The target was a DUF1652 domain-containing protein from Acetobacteraceae, possibly a single domain of the full protein. Its site consisted mainly of strand residues, with a short helical stretch and adjoining loops.

Target sequence: MSEEHAKDTSGNVVVYPTVSCGAEAVQDSVVILDLFMASSPEHLKTGDRRVVTALHPEQARHLAKQLHDAAEAVLKARGDRAAS

The binder was an antibody Fv, starting from these chains: VH: DVQLQESGPSLVKPSQTLSLTCSVTGDSISSGSWSWIRKFPGNRLEYMGYVGYGDIEYYNPSLKSRISITRDTSKNQYYLDLNSVTTEDTATYYCANFSGRYWGQGTLVTVSA VL: DIVLTQSPATLSVTPGNSVSLSCRASQSVETVVHWYQQKSHESPRLLIKFGVYRMSGIPSRFSGSGSGTDFTLSINSVETEDFGMYFCQQTNIHPFTFGGGTKLEIK

Backbone model:
Amino acid sequence: MSEEHAKDTSGNVVVYPTVSCGAEAVQDSVVILDLFMASSPEHLKTGDRRVVTALHPEQARHLAKQLHDAAEAVLKARGDRAAS
Amino acid sequence: DVQLQESGPSLVKPSQTLSLTCSVTGDSISSGSWSWIRKFPGNRLEYMGYVGYGDIEYYNPSLKSRISITRDTSKNQYYLDLNSVTTEDTATYYCANFSGRYWGQGTLVTVSA
Amino acid sequence: DIVLTQSPATLSVTPGNSVSLSCRASQSVETVVHWYQQKSHESPRLLIKFGVYRMSGIPSRFSGSGSGTDFTLSINSVETEDFGMYFCQQTNIHPFTFGGGTKLEIK
Repeated sequence: MSEEHAKDTSGNVVVYPTVSCGAEAVQDSVVILDLFMASSPEHLKTGDRRVVTALHPEQARHLAKQLHDAAEAVLKARGDRAAS
Repeated sequence: DVQLQESGPSLVKPSQTLSLTCSVTGDSISSGSWSWIRKFPGNRLEYMGYVGYGDIEYYNPSLKSRISITRDTSKNQYYLDLNSVTTEDTATYYCANFSGRYWGQGTLVTVSA
Repeated sequence: DIVLTQSPATLSVTPGNSVSLSCRASQSVETVVHWYQQKSHESPRLLIKFGVYRMSGIPSRFSGSGSGTDFTLSINSVETEDFGMYFCQQTNIHPFTFGGGTKLEIK
């Protein structure tokens, strides 16, 4: 099967930067997660790929907690490194 | 609750730079992407561009090198600069968040000698 | 540039009747079309995102359908507050573009 992850010239999995992201509550009791991202170097500033998915409210709350906790850990590490 | 408000001159002379400010309350502008959109007489809407986190920016090619969108996170404001305006730039200018959920009230800018 | 052609340009309707507004794209924009309402002296109001998803707070008489190149906004049992301009927008391909609008007016 040809469903390997995209890789760079060093063999690392390519991670696409997010240009914009957001979430919207819609009337059918779901949360729409909208990610606009760059799929190639020429679009790093402008974006060219959109991923849209629906989350049950409980899934959205779970993801929000995971994102928050991860962001706090990164910010703490940056602050510790800068202070040293 | 997110609110956006445009401010700036309502009259600009041809060949000058149109400069507008969007003031954002209820959210940090560092958390997303922020747009300028204009509506010409006759109800034609044009998406001008956006600025976002880090180096994120986009300008409609129709505006070429005349447009600049910048931000000041310490003031929670973002800005439109449109150089070398002509009467064809007369429009109502809106700031809006990237998703289109939140819009300012709009400000009419007339370009006239 | 993707051209969005809205038809009809003007739609006259008696309150209580249902209407459909058309937005046709010059090439596929997948499902990435959004619908806005704009009344006189107001900002655009987002009604529908991604062709079919009605925003929270928007009355259930509004619905969207379509994908690819043909999109429809439907209003069941039009109310007097519904009169005004309606715009479609695509945000699939840069530059993002709007349709020319449909004016919904009282018959």

All structures and binding effects here were predicted by computation, not measured in a laboratory. Numbering runs sequentially along each chain, not by an antibody scheme. Binder residues carry VH or VL, and unprefixed residues belong to the target.

The first mutant, VH R101N, replaced a CDR-H3 arginine that grazed Glu24. With the starting design as the baseline, it lowered predicted affinity. The complex could not be modelled reliably, but losing a positive charge near a carboxylate was a plausible cause.

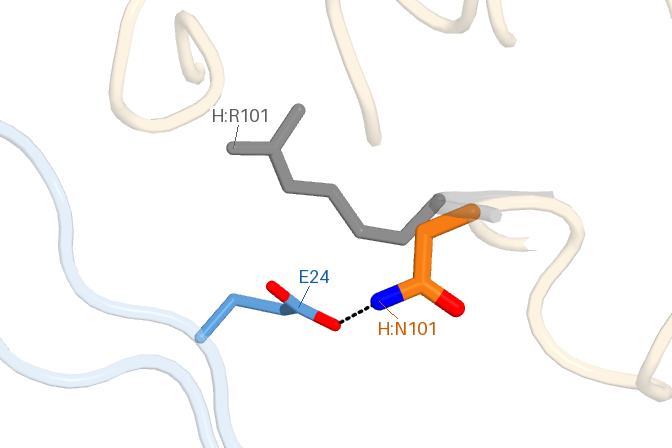
VH R101N is shown by Glu24, with the old side chain gray, the new one orange and target residues blue. Only one of the repeated predictions is pictured each time, with dashes for its possible hydrogen bonds; a bond that most other predictions lack is treated as absent in the text.

VL S56E changed a CDR-L2 serine that rested against Ala25 and shared a backbone hydrogen bond with it. This mutant was predicted to perform on par with the running best, still the starting design. Glutamate kept both contacts and added none, which probably explained the tie.

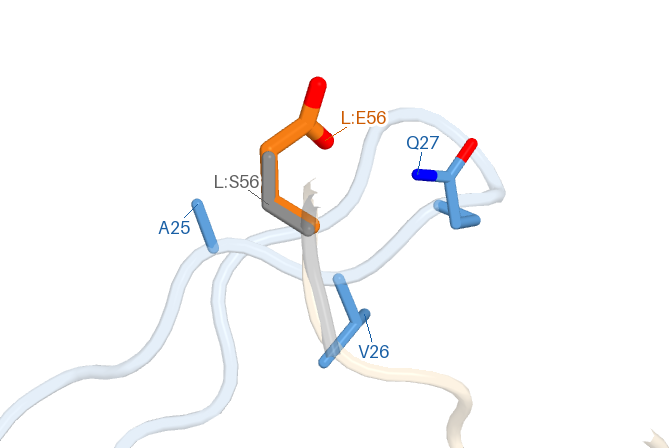
VL S56E is shown with Ala25, Val26 and Gln27.

VL R54T and VL S56M together replaced residues whose backbones bonded to Gln27 and Ala25, respectively. The pair was predicted to make a far better binder and became the running best. Both bonds survived, and both new side chains lay against Gln27. VL Met55 and VL Ile58 gained backbone hydrogen bonds to Gln27, and VL Tyr53 reached Asp28. A closer fit around Gln27 likely helped, though neither substitution could be credited alone.

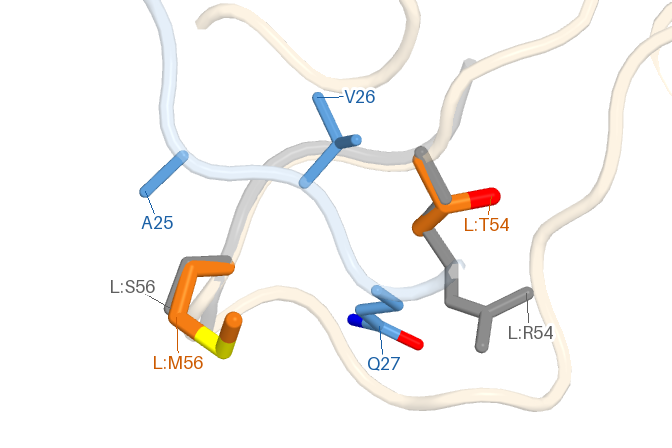
VL R54T and VL S56M are shown with Ala25, Val26 and Gln27.

VH Y50A removed a CDR-H2 tyrosine that hydrogen-bonded to the Thr46 backbone. In silico, it lowered affinity. Alanine made no lasting contact, VH Ile56 moved from Val19 to Lys45, and VH Glu57 traded its backbone bond with Lys45 for a salt bridge. The tyrosine may have held this loop in position.

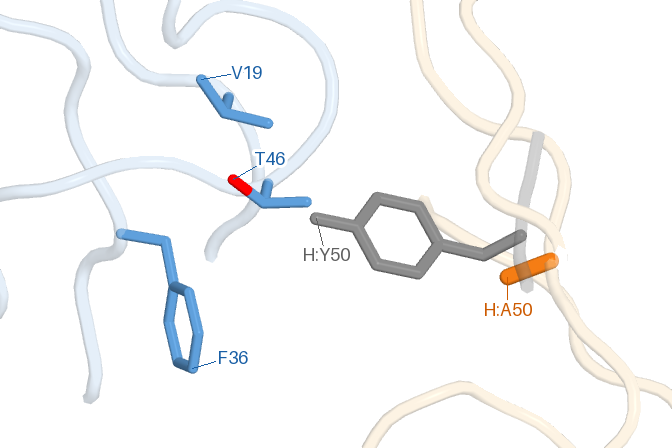
VH Y50A is shown with Val19, Phe36 and Thr46.

The next mutant combined VH F98L, VL F50N, VL T91I and VL F96V. VH Phe98 and VL Phe96 had touched Phe36, VL Phe50 had covered Ile32, Asp34, Arg50 and Val52, and VL Thr91 had hydrogen-bonded to Arg50. The predicted effect on binding was strongly unfavorable. No dependable structure emerged, but removing three aromatic rings probably sacrificed much nonpolar contact.

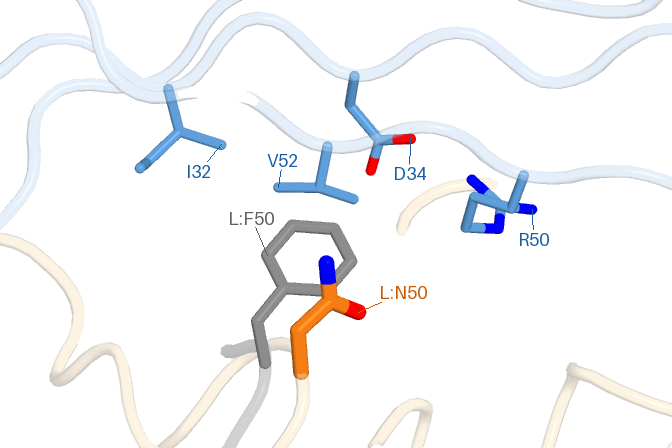
VL F50N is shown with Ile32, Asp34, Arg50 and Val52.

VH F98L and VL F96V, at the two rings beside Phe36, were then joined by VL Y53W and VL T54R. VL Tyr53 had touched Val26, Asp28 and Ile32, and VL Thr54 had touched Gln27. The mutant was predicted to bind much more loosely than the running best. Its placement was uncertain, although the substitutions shared with the previous mutant cast suspicion on the smaller side chains near Phe36.

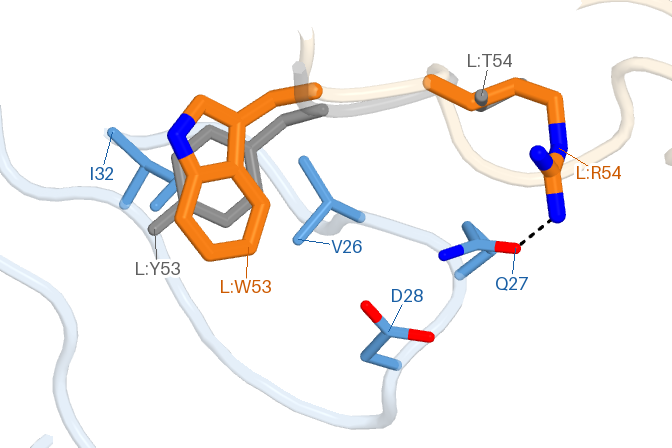
VL Y53W and VL T54R are shown with Val26, Gln27, Asp28 and Ile32.

Another mutant carried VH I56K, VH E57L, VL M56S and VL F96Y, whose old residues contacted Val19, Lys45, the Ala25/Gln27 pair and Phe36, in that order. With the running best as the baseline, predicted affinity fell sharply. No trustworthy complex was obtained. A charge beside Val19 or a hydroxyl beside Phe36 could have suited those nonpolar residues poorly.

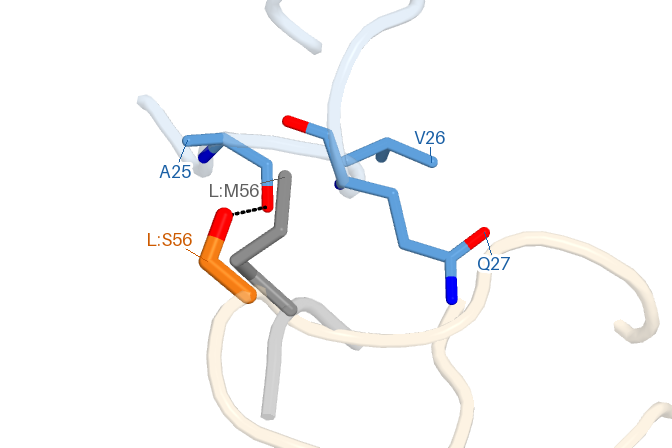
VL M56S is shown with Ala25, Val26 and Gln27.

VH D55G, VH E57D and VH Y58F altered residues touching Lys45 and Thr46, while VL Y53S replaced the ring over Val26, Asp28 and Ile32. This mutant was predicted to perform worse than the running best. VH Phe58 still met Thr46, but VH Gly55 lost contact, VH Asp57 lacked the backbone bond to Lys45, and VL Ser53 reached only Val26. The shorter side chains probably left both ends of the site less covered.

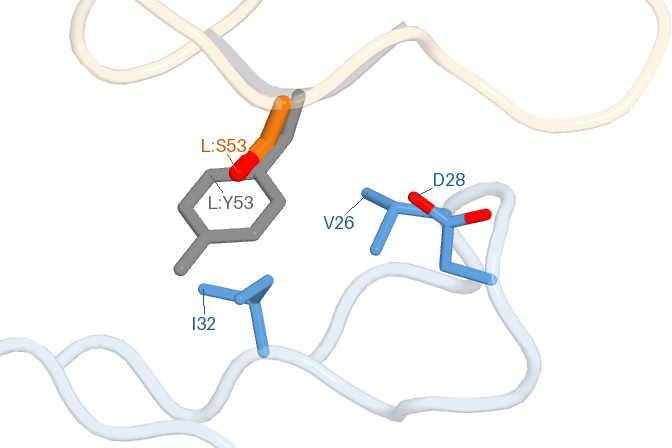
VL Y53S is shown with Val26, Asp28 and Ile32.

VH Y50F and VH E57D changed residues bonded to the Thr46 and Lys45 backbones, alongside VL V32H and VL F96L at contacts with Arg50 and Phe36. The set was predicted to leave a much poorer binder. The binding geometry was unresolved, so the missing tyrosine hydroxyl and the lost ring near Phe36 remained only candidate causes.

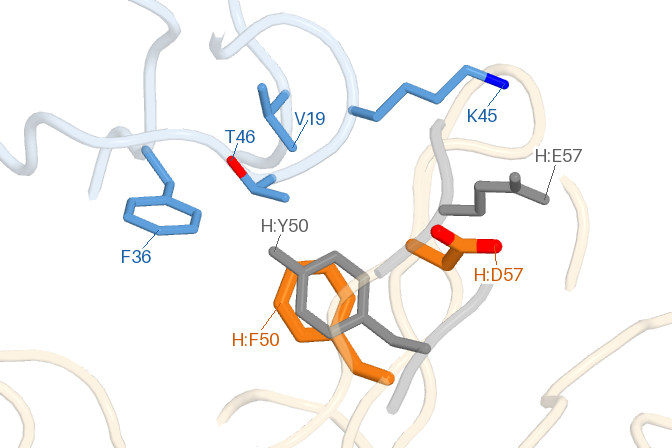
VH Y50F and VH E57D are shown with Val19, Phe36, Lys45 and Thr46.

VH S33L and VH E57M replaced a serine skimming Val19 and Ser20 and the glutamate bonded to Lys45, while VL T54R and VL M56S restored the original residues beside Gln27. In silico, affinity stayed about the same. VH Leu33 lay against Val19, Ser20 and Phe36, and VH Met57 kept the backbone bond. VL Arg54 formed a salt bridge with Asp28, and VL Ser56 a hydrogen bond. These gains may have offset the lost contacts with Gln27.

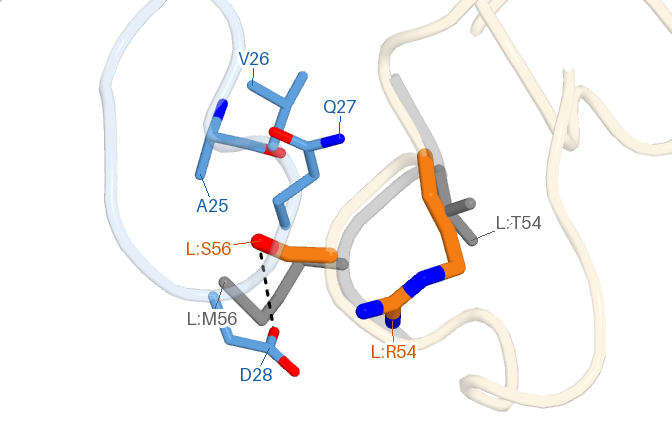
VL T54R and VL M56S are shown with Ala25, Val26, Gln27 and Asp28.

VH I56V, VH Y58R, VL T54N and VL T91A changed contacts with Val19, Thr46, Gln27 and Arg50, respectively. The computed effect on binding was strongly unfavorable. With no reliable model, contacts could not explain the result.

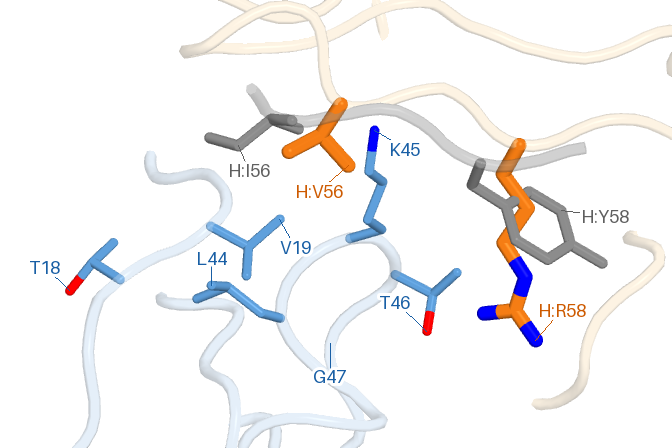
VH I56V and VH Y58R are shown with Thr18, Val19 and Leu44 through Gly47.

VL T91D replaced the CDR-L3 threonine that hydrogen-bonded to Arg50 through both backbone and side chain. The mutant was predicted to bind more tightly and became the running best. Aspartate kept the backbone bond and formed a salt bridge with Arg50, so charge pairing was the likely reason. VH Ile56 also reached Lys45, and VH Phe98 reached Val19.

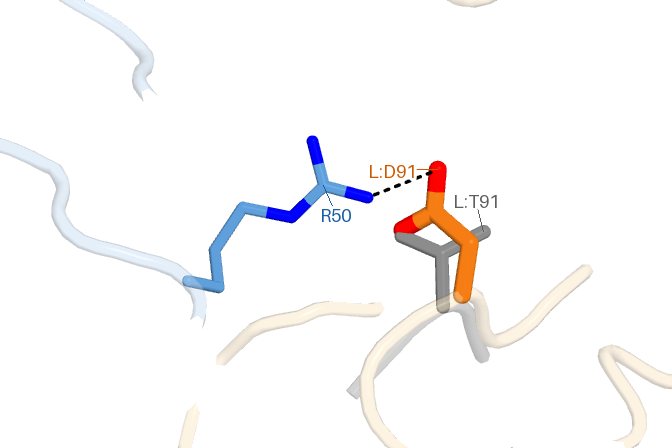
VL T91D is shown with Arg50.

VH Y50R and VL T54S replaced the tyrosine contacting Val19 and Thr46 and the threonine against Gln27. With the running best as the baseline, they lowered predicted affinity. VL Ser54 preserved its contacts, and VH Arg50 bonded to the Lys45 and Thr46 backbones. However, as with VH Y50A, VH Ile56 left Val19 and VH Glu57 lost its backbone bond. Hydrogen bonding alone apparently could not replace the ring.

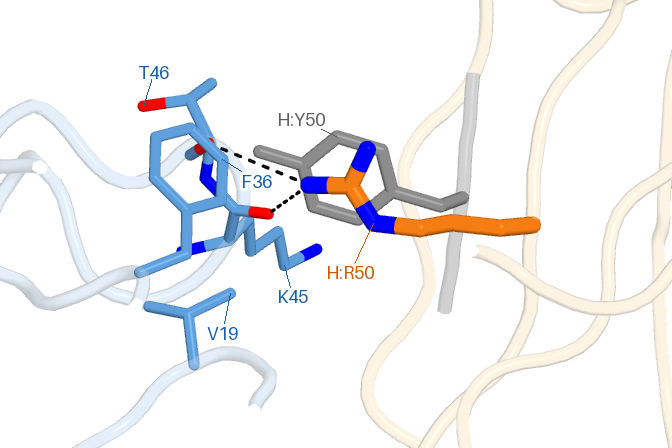
VH Y50R is shown with Val19, Phe36, Lys45 and Thr46.

VH S33V, VH D55Y, VL T31N and VL M55L came next. VH Ser33 had bonded to the Val19 backbone, VH Asp55 had touched Lys45, VL Thr31 had no stable contact, and VL Met55 had met Glu24 and Gln27. The mutant was predicted to outperform the running best and replaced it. VH Val33 rested on Ser20, VH Tyr55 spanned Leu44 and Lys45, and the two VL positions behaved as before. Framework residue VL Lys49 gained a salt bridge with Glu24. Broader coverage of the helix may have helped, but no substitution was isolated.

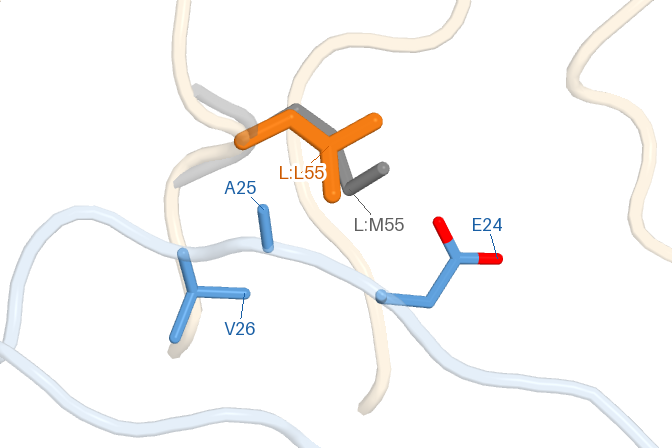
VL M55L is shown with Glu24, Ala25 and Val26.

VH V33Y, VH Y55E, VH R101K and VL H94T changed, in order, a contact with Ser20, the cover over Leu44 and Lys45, a salt bridge with Glu24, and contacts with Phe36 and Thr46. They were predicted to leave a far poorer binder. VH Tyr33 gained contact with Val19, but the other three new residues only brushed the target. Both salt bridges to Glu24 disappeared, and the combined losses probably outweighed that gain.

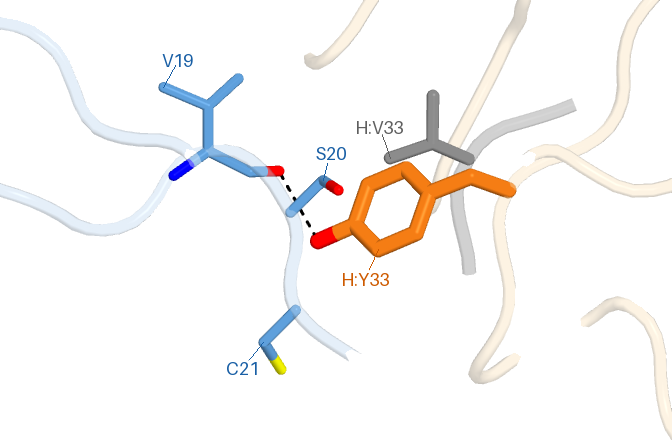
VH V33Y is shown with Val19, Ser20 and Cys21.

VH E57S shortened the residue that shared a backbone hydrogen bond with Lys45. In silico, affinity was essentially unaltered. The bond persisted, suggesting that the glutamate side chain contributed little. The salt bridge from VL Lys49 to Glu24 vanished without evident cost.

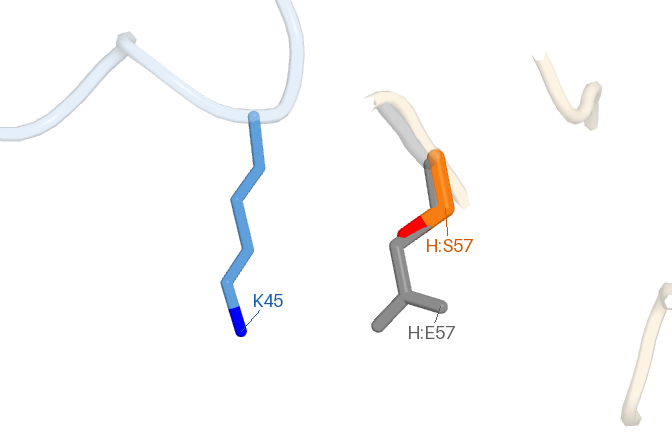
VH E57S is shown with Lys45.

VH Y55W enlarged the ring lying against Leu44 and Lys45. Its predicted effect on binding was neutral, so the running best stood. Tryptophan stayed against Lys45 and hydrogen-bonded to the Leu44 backbone, apparently an even trade.

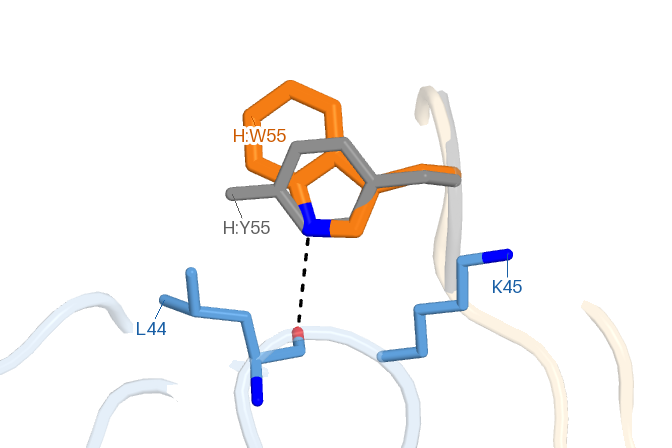
VH Y55W is shown with Leu44 and Lys45.

The best design overall carried S33V and D55Y in VH, and T31N, R54T, M55L, S56M and T91D in VL. It was predicted to bind far better than the starting design, with moderate confidence in the modelled interface.

Final sequence: VH: DVQLQESGPSLVKPSQTLSLTCSVTGDSISSGVWSWIRKFPGNRLEYMGYVGYGYIEYYNPSLKSRISITRDTSKNQYYLDLNSVTTEDTATYYCANFSGRYWGQGTLVTVSA VL: DIVLTQSPATLSVTPGNSVSLSCRASQSVENVVHWYQQKSHESPRLLIKFGVYTLMGIPSRFSGSGSGTDFTLSINSVETEDFGMYFCQQDNIHPFTFGGGTKLEIK

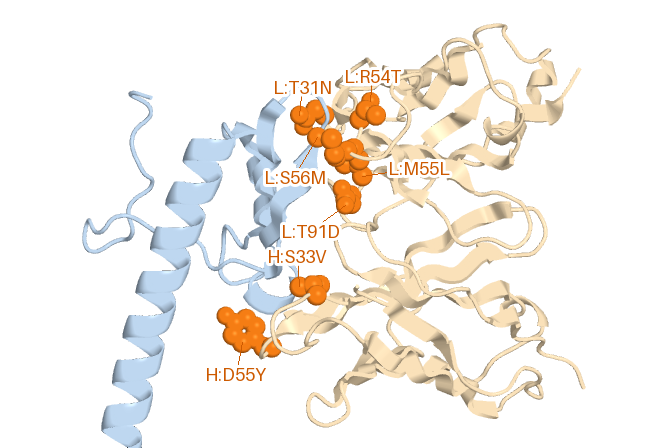
The final complex is shown with the target pale blue, the binder pale orange and side chains that differ from the start as orange spheres.

For this target, the predictions favored a CDR-L2 bonded to the Ala25 and Gln27 backbones, with VL Thr54 and VL Met56 together against Gln27. They also favored complementary charges: aspartate at VL 91 for Arg50, and arginine at VH 101 for Glu24. Along Leu44 to Thr46, they preferred tyrosine at VH 50 and accepted tyrosine or tryptophan at VH 55. VH 57 tolerated different side chains where its backbone bond survived.

On the nonpolar strand surface, the predictions favored keeping VH Phe98 and VL Phe96 at Phe36, VL Phe50 and VL Tyr53 at Ile32, and VH Ile56 at Val19, although these were only ever changed in combination. They argued against replacing VH Tyr50, shortening VH Arg101, or swapping several interface rings for smaller side chains at once.